# Editing a nanobody against a stress-response A/B barrel protein

The target was a stress-response A/B barrel domain-containing protein from leotiomyceta.

Target sequence: MSLTHTVLFQFKADVDSNDVKETCKGFLNLKDQCIHPTSNNPYIISVKGGKDNSPEGMQNGITHGFVLTFNSAEDRDYYVKSDSAHHAFVAKVGGFLEKVIVVDFEDGVY

Starting nanobody, numbered sequentially along the chain: QVQLQESGGGLVQAGGSLRLSCAASGNISSLYYMGWYRQAPGKEREFVAAIFEDGSITYADSVKGRFTISRDNAKNTVYLQMNSLKPEDTAVYYCASDLPAYWGQGTQVTVSS

Predicted complex (target, then binder):
Amino acid sequence: MSLTHTVLFQFKADVDSNDVKETCKGFLNLKDQCIHPTSNNPYIISVKGGKDNSPEGMQNGITHGFVLTFNSAEDRDYYVKSDSAHHAFVAKVGGFLEKVIVVDFEDGVY
Amino acid sequence: QVQLQESGGGLVQAGGSLRLSCAASGNISSLYYMGWYRQAPGKEREFVAAIFEDGSITYADSVKGRFTISRDNAKNTVYLQMNSLKPEDTAVYYCASDLPAYWGQGTQVTVSS
Repeated sequence: MSLTHTVLFQFKADVDSNDVKETCKGFLNLKDQCIHPTSNNPYIISVKGGKDNSPEGMQNGITHGFVLTFNSAEDRDYYVKSDSAHHAFVAKVGGFLEKVIVVDFEDGVY
Repeated sequence: QVQLQESGGGLVQAGGSLRLSCAASGNISSLYYMGWYRQAPGKEREFVAAIFEDGSITYADSVKGRFTISRDNAKNTVYLQMNSLKPEDTAVYYCASDLPAYWGQGTQVTVSS
């Protein structure tokens, strides 16, 4: 059962726009950079993300959203806990963010 | 709510060593990572080193081989052993935890030539 990993960022107001752009590109690049140790292949099914453009005004400070799809919870767990490309990304962006919200789900599970 | 308290900064001659400590308290049942960032006057804050919940470690290229990060899980404390210090390492060193980061107040490290 595929798993959706949803990550919402609020960048700090004083972060340079080039740093924001490079952070976003770095997140999207994880699709290619995250390699599973068993298969030696990329294991993230898709990574999509971008700047918020919702007109509803319900962002609560969030500026950007990212959605990743994994084949399984096991692959998501490896990504979060062990993947070295993911860890390097986290360390790089840690200083740019005011808020992070993470919500994970399997489609149709309530 | 996580509170981070740095210590161990000071003045040291080039080639010398310092050990920074960062103690975490508050709602710290599980921290995803703890790490060090630094900011020199007139420069942006830059990543130095981090240790993750699974024990994996990442260093910035500029400090690799000279700095060592370690953790004492019983004390919820992370250490940064800084060897072979250079004047370029002069900065305020900040401890950070999780994403988005909780930040400490910073500790000054000054390396004289």

All structures and outcomes here were computed predictions, not laboratory measurements.

## CDR2 and CDR3 at the target surface

The first variant, S56Q in CDR2, increased predicted affinity. Serine had hydrogen-bonded to target H87. The longer glutamine bonded to the backbone of target S82 and lay against S84 and H87, while binder D54 picked up a bond to that histidine. The extra reach probably let the loop cover more of the target helix, and the edit was carried forward.

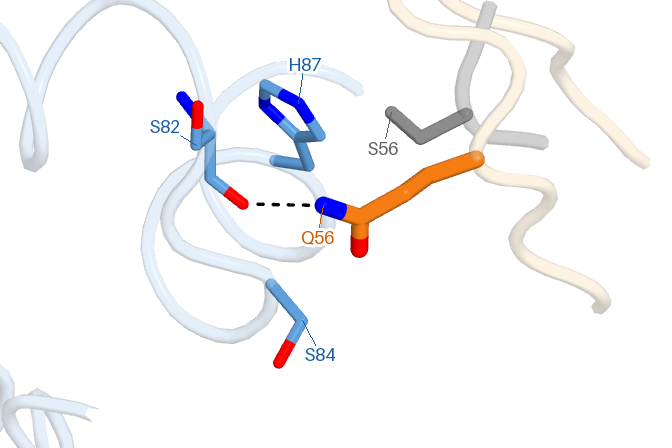
The S56Q edit, with the old side chain gray, the new one orange, and target S82, S84 and H87 blue. Dashes in these pictures mark polar contacts in a single prediction; the description keeps to bonds found in a majority of the models.

P100Y in CDR3 was predicted to diminish binding greatly. Proline had rested against target strand residues E98 and V100, whereas the tyrosine variant could not be placed reliably. A compact, rigid residue may suit this spot better than a large aromatic one.

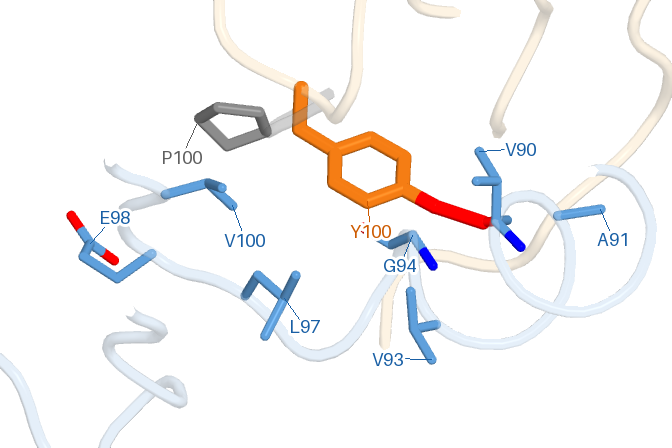
P100Y with nearby target residues, including G94, L97, E98 and V100.

## CDR1 and CDR2 around target H87 and V90

Together, Y33S, F52Y and Q56N made a much poorer predicted binder. Binder Y33 and F52 had both touched target V90, and F52 and Q56 had met target H87. The edits removed one ring, added a hydroxyl to another and shortened the glutamine. No dependable pose emerged, and the loss could not be assigned to one edit.

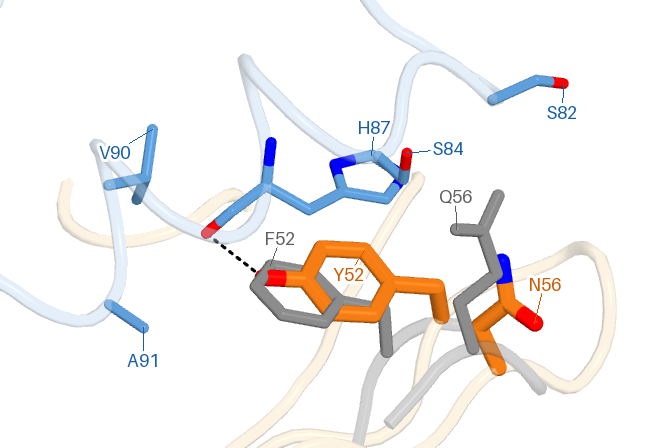
Q56N and F52Y beside target S82, S84, H87, V90 and A91.

Predicted affinity decreased sharply with Y32M, Q56V and P100I. Binder Y32 had hydrogen-bonded to target H86, H87 and the V80 backbone. Methionine lacks its hydroxyl, valine lacks glutamine's amide, and isoleucine lacks proline's backbone constraint. Any of these could have mattered, since the variant's placement was uncertain.

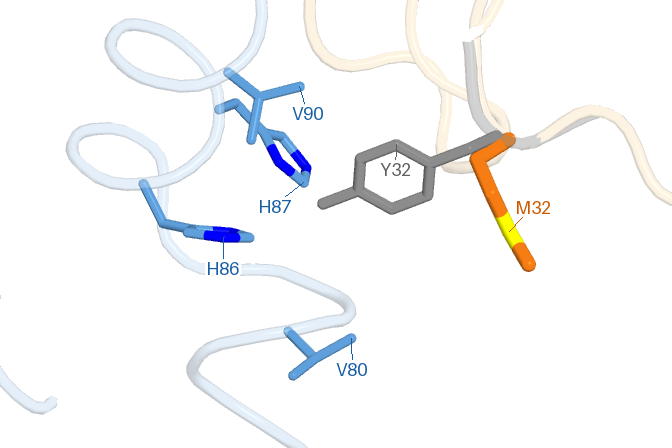
Y32M, laid onto the earlier design's pose, with target V80, H86, H87 and V90.

F52W alone was predicted to be very harmful. Phenylalanine had contacted target H87 and V90, but tryptophan kept only H87. The nanobody shifted, and its Y32 lost the hydrogen bonds to target V80, H86 and H87. The larger ring apparently did not fit the original arrangement.

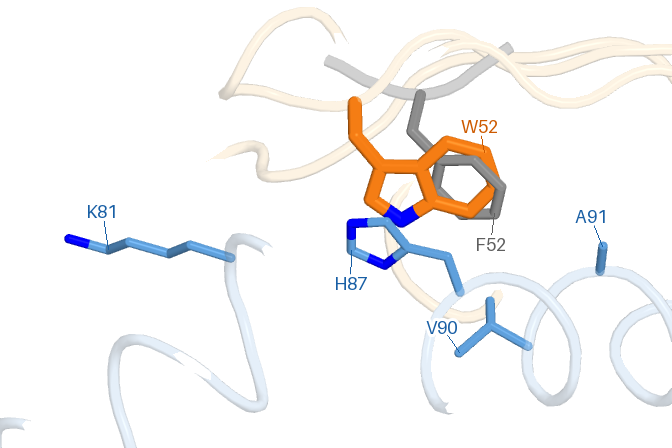
F52W among target K81, H87, V90 and A91.

Combining Y33F, F52M and Q56T greatly diminished predicted binding. In an altered pose, binder F33 left target V90 and only grazed H87, while binder M52 lay against target K81, which the new threonine scarcely reached. Framework Y37 gained packing against target V90 and A91, but binder Y32 again lost its hydrogen bonds.

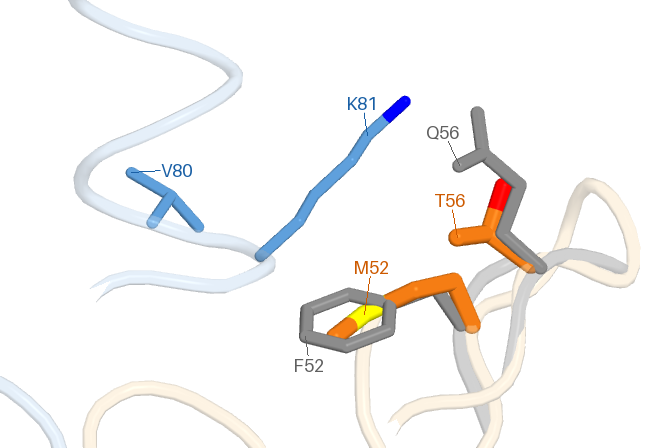
F52M and Q56T near target V80 and K81, with the old binder laid onto the new pose.

Q56F left predicted affinity about the same. Phenylalanine gave up the bond to the target S82 backbone but still covered S84 and H87. This suggested that reaching that surface mattered more than making that particular bond. The best design so far kept Q56.

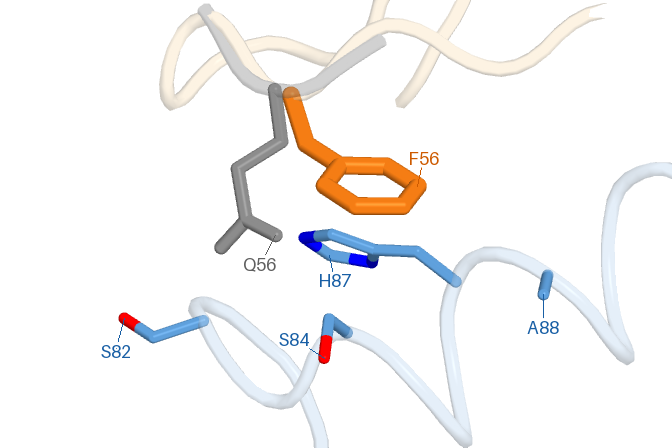
Q56F alongside target S82, S84, H87 and A88.

## The target strand and neighboring helices

P100V gave a poorer predicted binder. Proline had touched target E98 and V100, while the new valine touched target L97, E98 and K99. Elsewhere, binder Y32 and F52 both lost contact with target V90. Proline may have held CDR3 in a shape that helped seat the other loops.

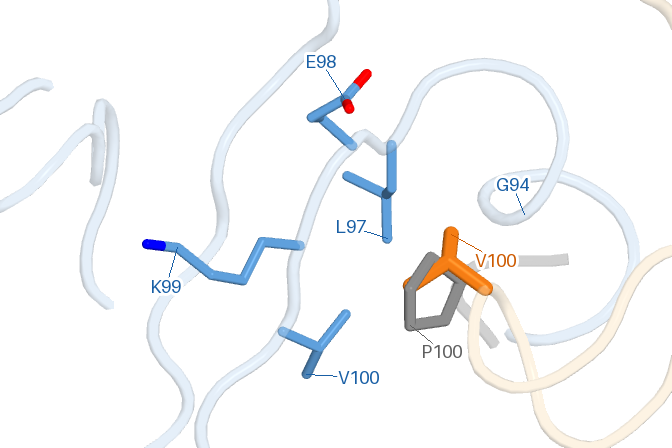
P100V with target G94, L97, E98, K99 and V100.

On its own, F52Y caused a large decrease in predicted affinity. The tyrosine left target H87 and V90 and hydrogen-bonded to the backbone of V80 and K81. The pose changed, and binder Y32 lost its bonds, including that to target V80. The added hydroxyl seemed to find polar partners at the expense of the existing fit.

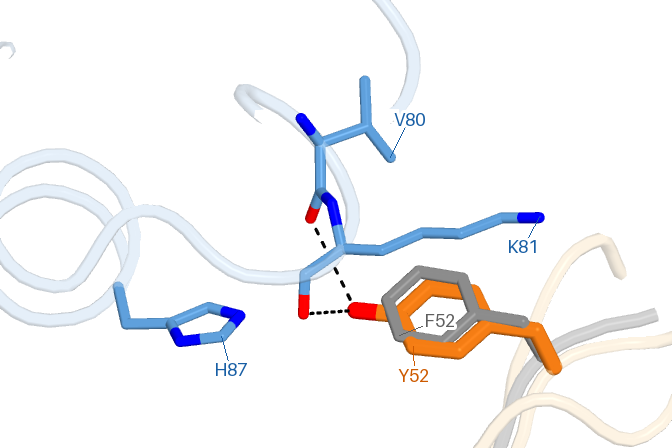
F52Y near target V80, K81 and H87, with the old binder laid onto the new pose.

A variant carrying Y32T, F52Y and D54S was a far poorer predicted binder. All three original residues had contacted target H87, and no trustworthy pose was found for their replacements. F52Y alone had already been very harmful, so the cost of shortening the other two side chains remained unknown.

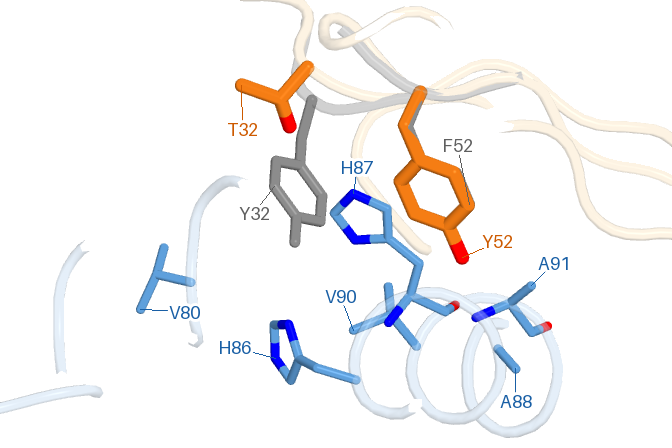
F52Y and Y32T, laid onto the earlier design's pose, with target residues including V80, H86, H87 and V90.

Q56S, I57T and L99I were jointly predicted to be very harmful. Serine regained its bond to target H87 but gave up S82 and S84, and binder Y32 and D54 lost their bonds to that histidine. Isoleucine kept leucine's contacts with target G94 and V100 but traded L97 for V90. Binder position 57 made no consistent contact either way. Undoing S56Q plausibly explained part of the loss.

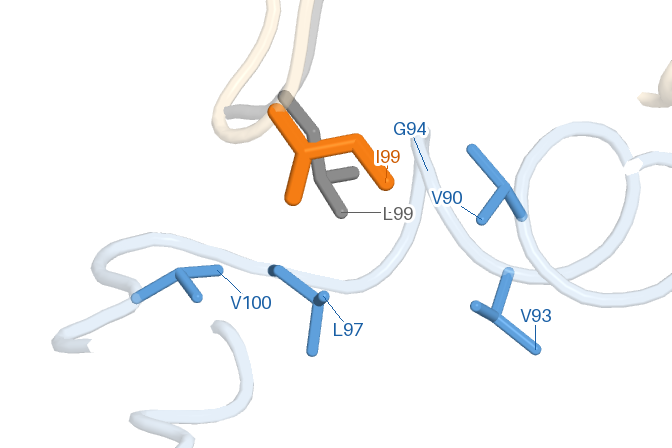
L99I amid target V90, V93, G94, L97 and V100.

## CDR2 and CDR3 near target K81 and G94

D54N, I57T and A101P together were predicted to boost binding greatly. Aspartate had bonded to target H87, whereas asparagine, whose amide can donate a hydrogen bond, bonded to the target K81 backbone. Proline settled against target G94, which alanine had only brushed, and may also have stiffened CDR3. Binder position 57 still had no lasting contact.

Elsewhere, framework E44 gained a bond to the target D16 backbone, and framework F47 met target K92. Binder Q56 switched from packing against target H87 to hydrogen-bonding with it, while binder Y32 lost its bond there. No single edit could take the credit, and all three joined S56Q in the best design so far.

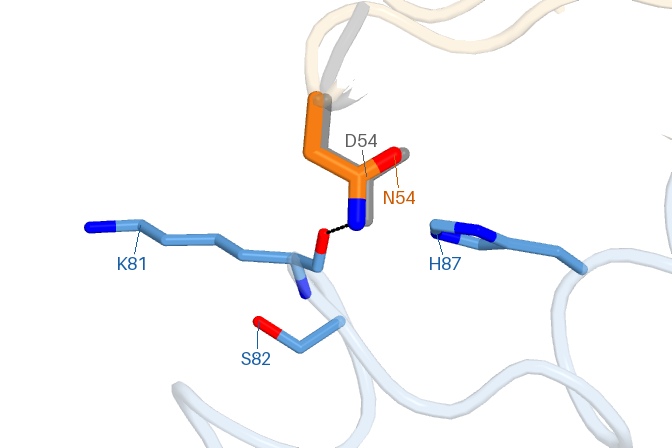
D54N beside target K81, S82 and H87.

## The loops along target V80 to V100

With Y32Q, F52Q and N54Q, predicted affinity decreased steeply. The two binder rings had together covered target V80, H87, V90 and A91, and the asparagine had bonded to target K81. Flexible, polar glutamines were probably poor substitutes on this largely nonpolar patch, although no reliable pose was available to show it.

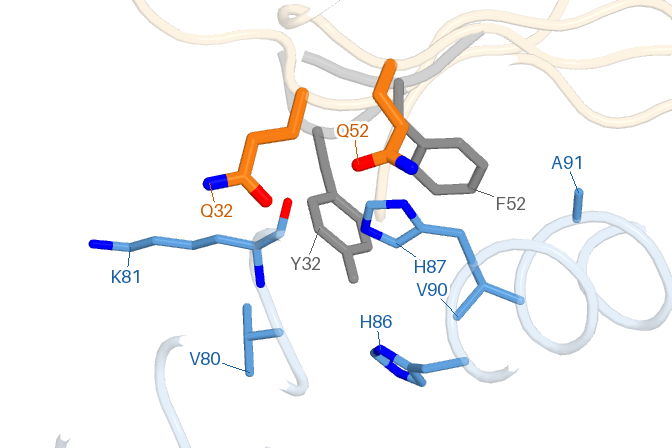
F52Q and Y32Q, laid onto the earlier design's pose, with target residues including V80, H87, V90 and A91.

The combination of Y33A, F52L and L99M was predicted to diminish binding severely. Each original side chain had touched target V90, and the new variant's position was unresolved. All the replacements were nonpolar, which suggested that this surface required particular shapes as well as hydrophobicity.

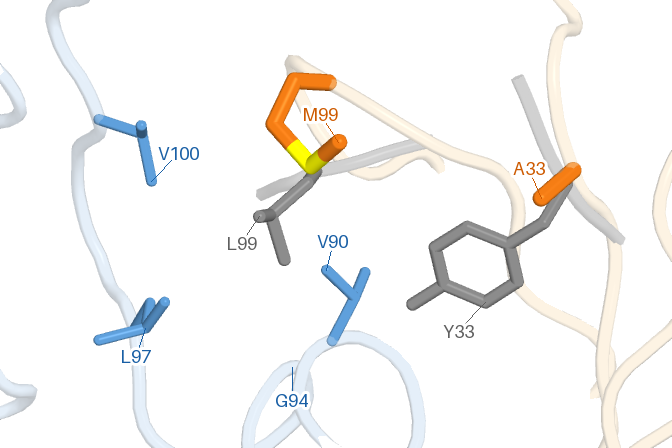
L99M and Y33A, laid onto the earlier design's pose, with target V90, G94, L97 and V100.

P100V, now next to binder P101, was again predicted to be harmful. Valine retained proline's contacts with target E98, K99 and V100 and added L97. However, binder E44, F47 and L99 lost their respective contacts with target D16, K92 and G94. As before, the cost appeared to fall away from the edited site.

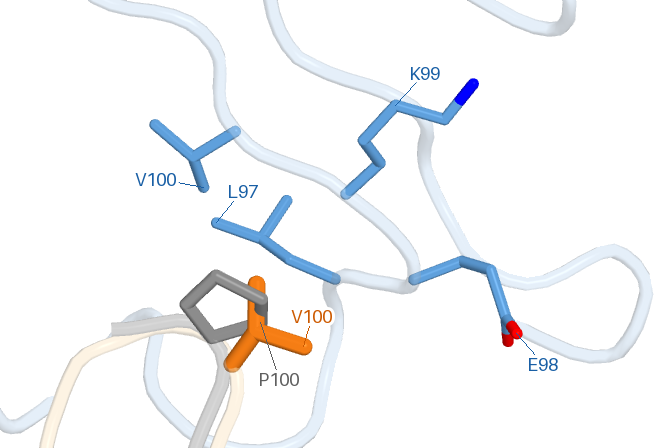
P100V against target L97, E98, K99 and V100.

F52V produced a much poorer predicted binder. Phenylalanine had spanned target H87, V90 and A91, and with valine the complex could not be modelled with confidence. Smaller, larger and more polar replacements had now each fared badly alone, pointing to a close fit for the plain phenyl ring.

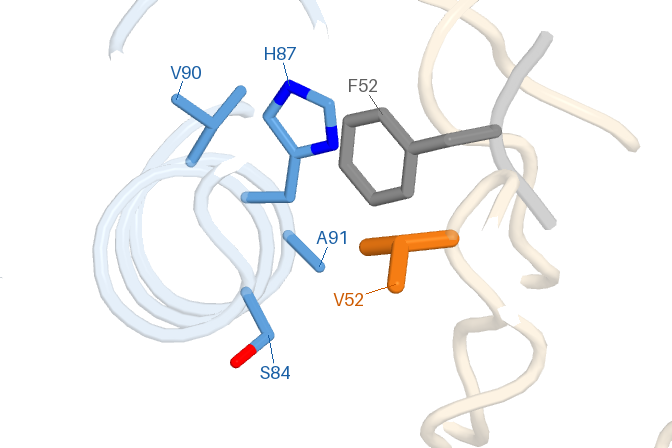
F52V with target S84, H87, V90 and A91.

Y32Q by itself decreased predicted affinity. Tyrosine had bonded to the target V80 backbone and leaned on V80 and V90, whereas glutamine held no stable contact. Binder F52 also lost touch with target V90. The tyrosine ring probably both supplied packing and positioned its hydroxyl, which a flexible amide could not reproduce.

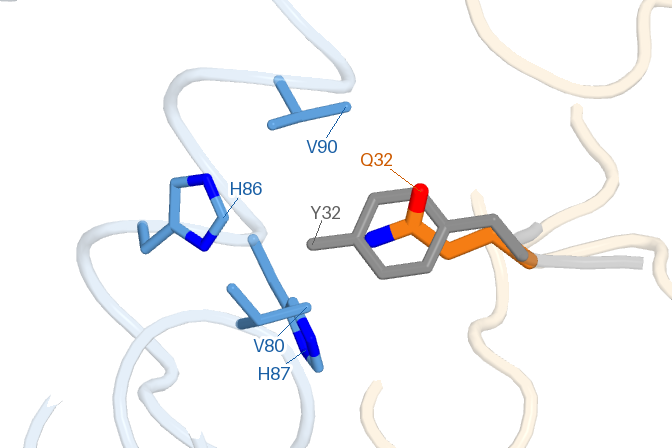
Y32Q near target V80, H86, H87 and V90.

L99G was predicted to diminish binding. Leucine had nestled among target V90, G94, L97 and V100, and glycine maintained none of these contacts. Binder P101 also came away from target G94, and framework R45 approached the like-charged target K12. Losing the side chain likely uncovered a hydrophobic patch and loosened CDR3.

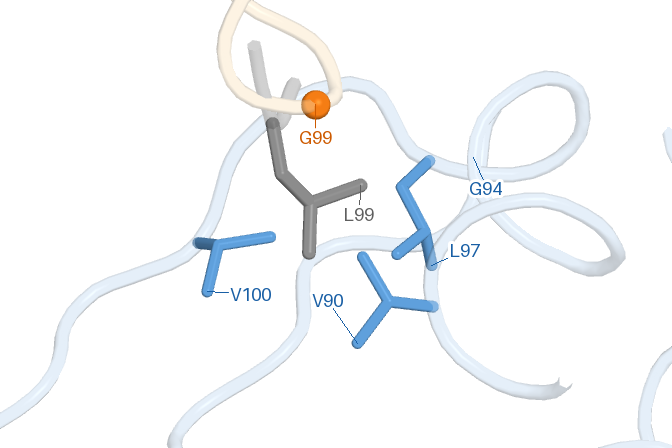
L99G with target V90, G94, L97 and V100.

## The whole interface

The best design overall carried S56Q, D54N, I57T and A101P. It was a far better predicted binder than the starting nanobody, and its interface was modelled with confidence.

Final sequence: QVQLQESGGGLVQAGGSLRLSCAASGNISSLYYMGWYRQAPGKEREFVAAIFENGQTTYADSVKGRFTISRDNAKNTVYLQMNSLKPEDTAVYYCASDLPPYWGQGTQVTVSS

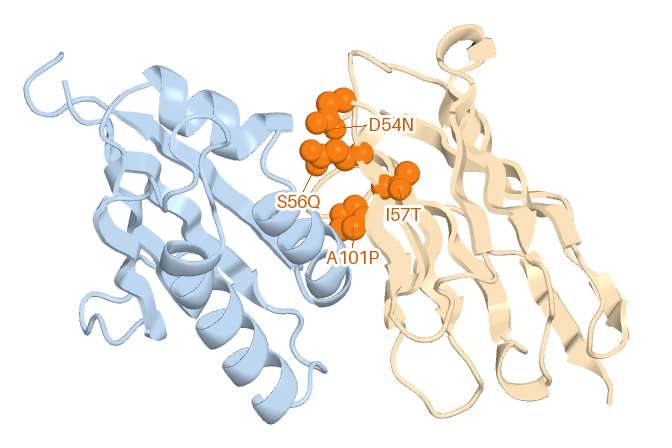
The final complex, with the target pale blue, the binder pale orange and side chains that differ from the start as orange spheres.

The predictions favored a binder that surrounded target V90 with well-fitted aromatic and aliphatic side chains. That meant phenylalanine at binder position 52, tyrosine at 32 to reach the target V80 backbone, and leucine at 99 to cover target L97 and V100. Binder Y33 shared this patch but was never edited alone. Against the target strand, proline was preferred at binder position 100.

Around that core, the predictions favored a side chain at binder position 56 long enough to reach target S84 and H87, with glutamine and phenylalanine performing similarly. Binder N54, T57 and P101 were favored as a group. The edits to avoid were those that resized binder F52 or gave it a hydroxyl, removed the Y32 ring or the L99 side chain, or replaced P100, even when the new residue made fresh contacts of its own.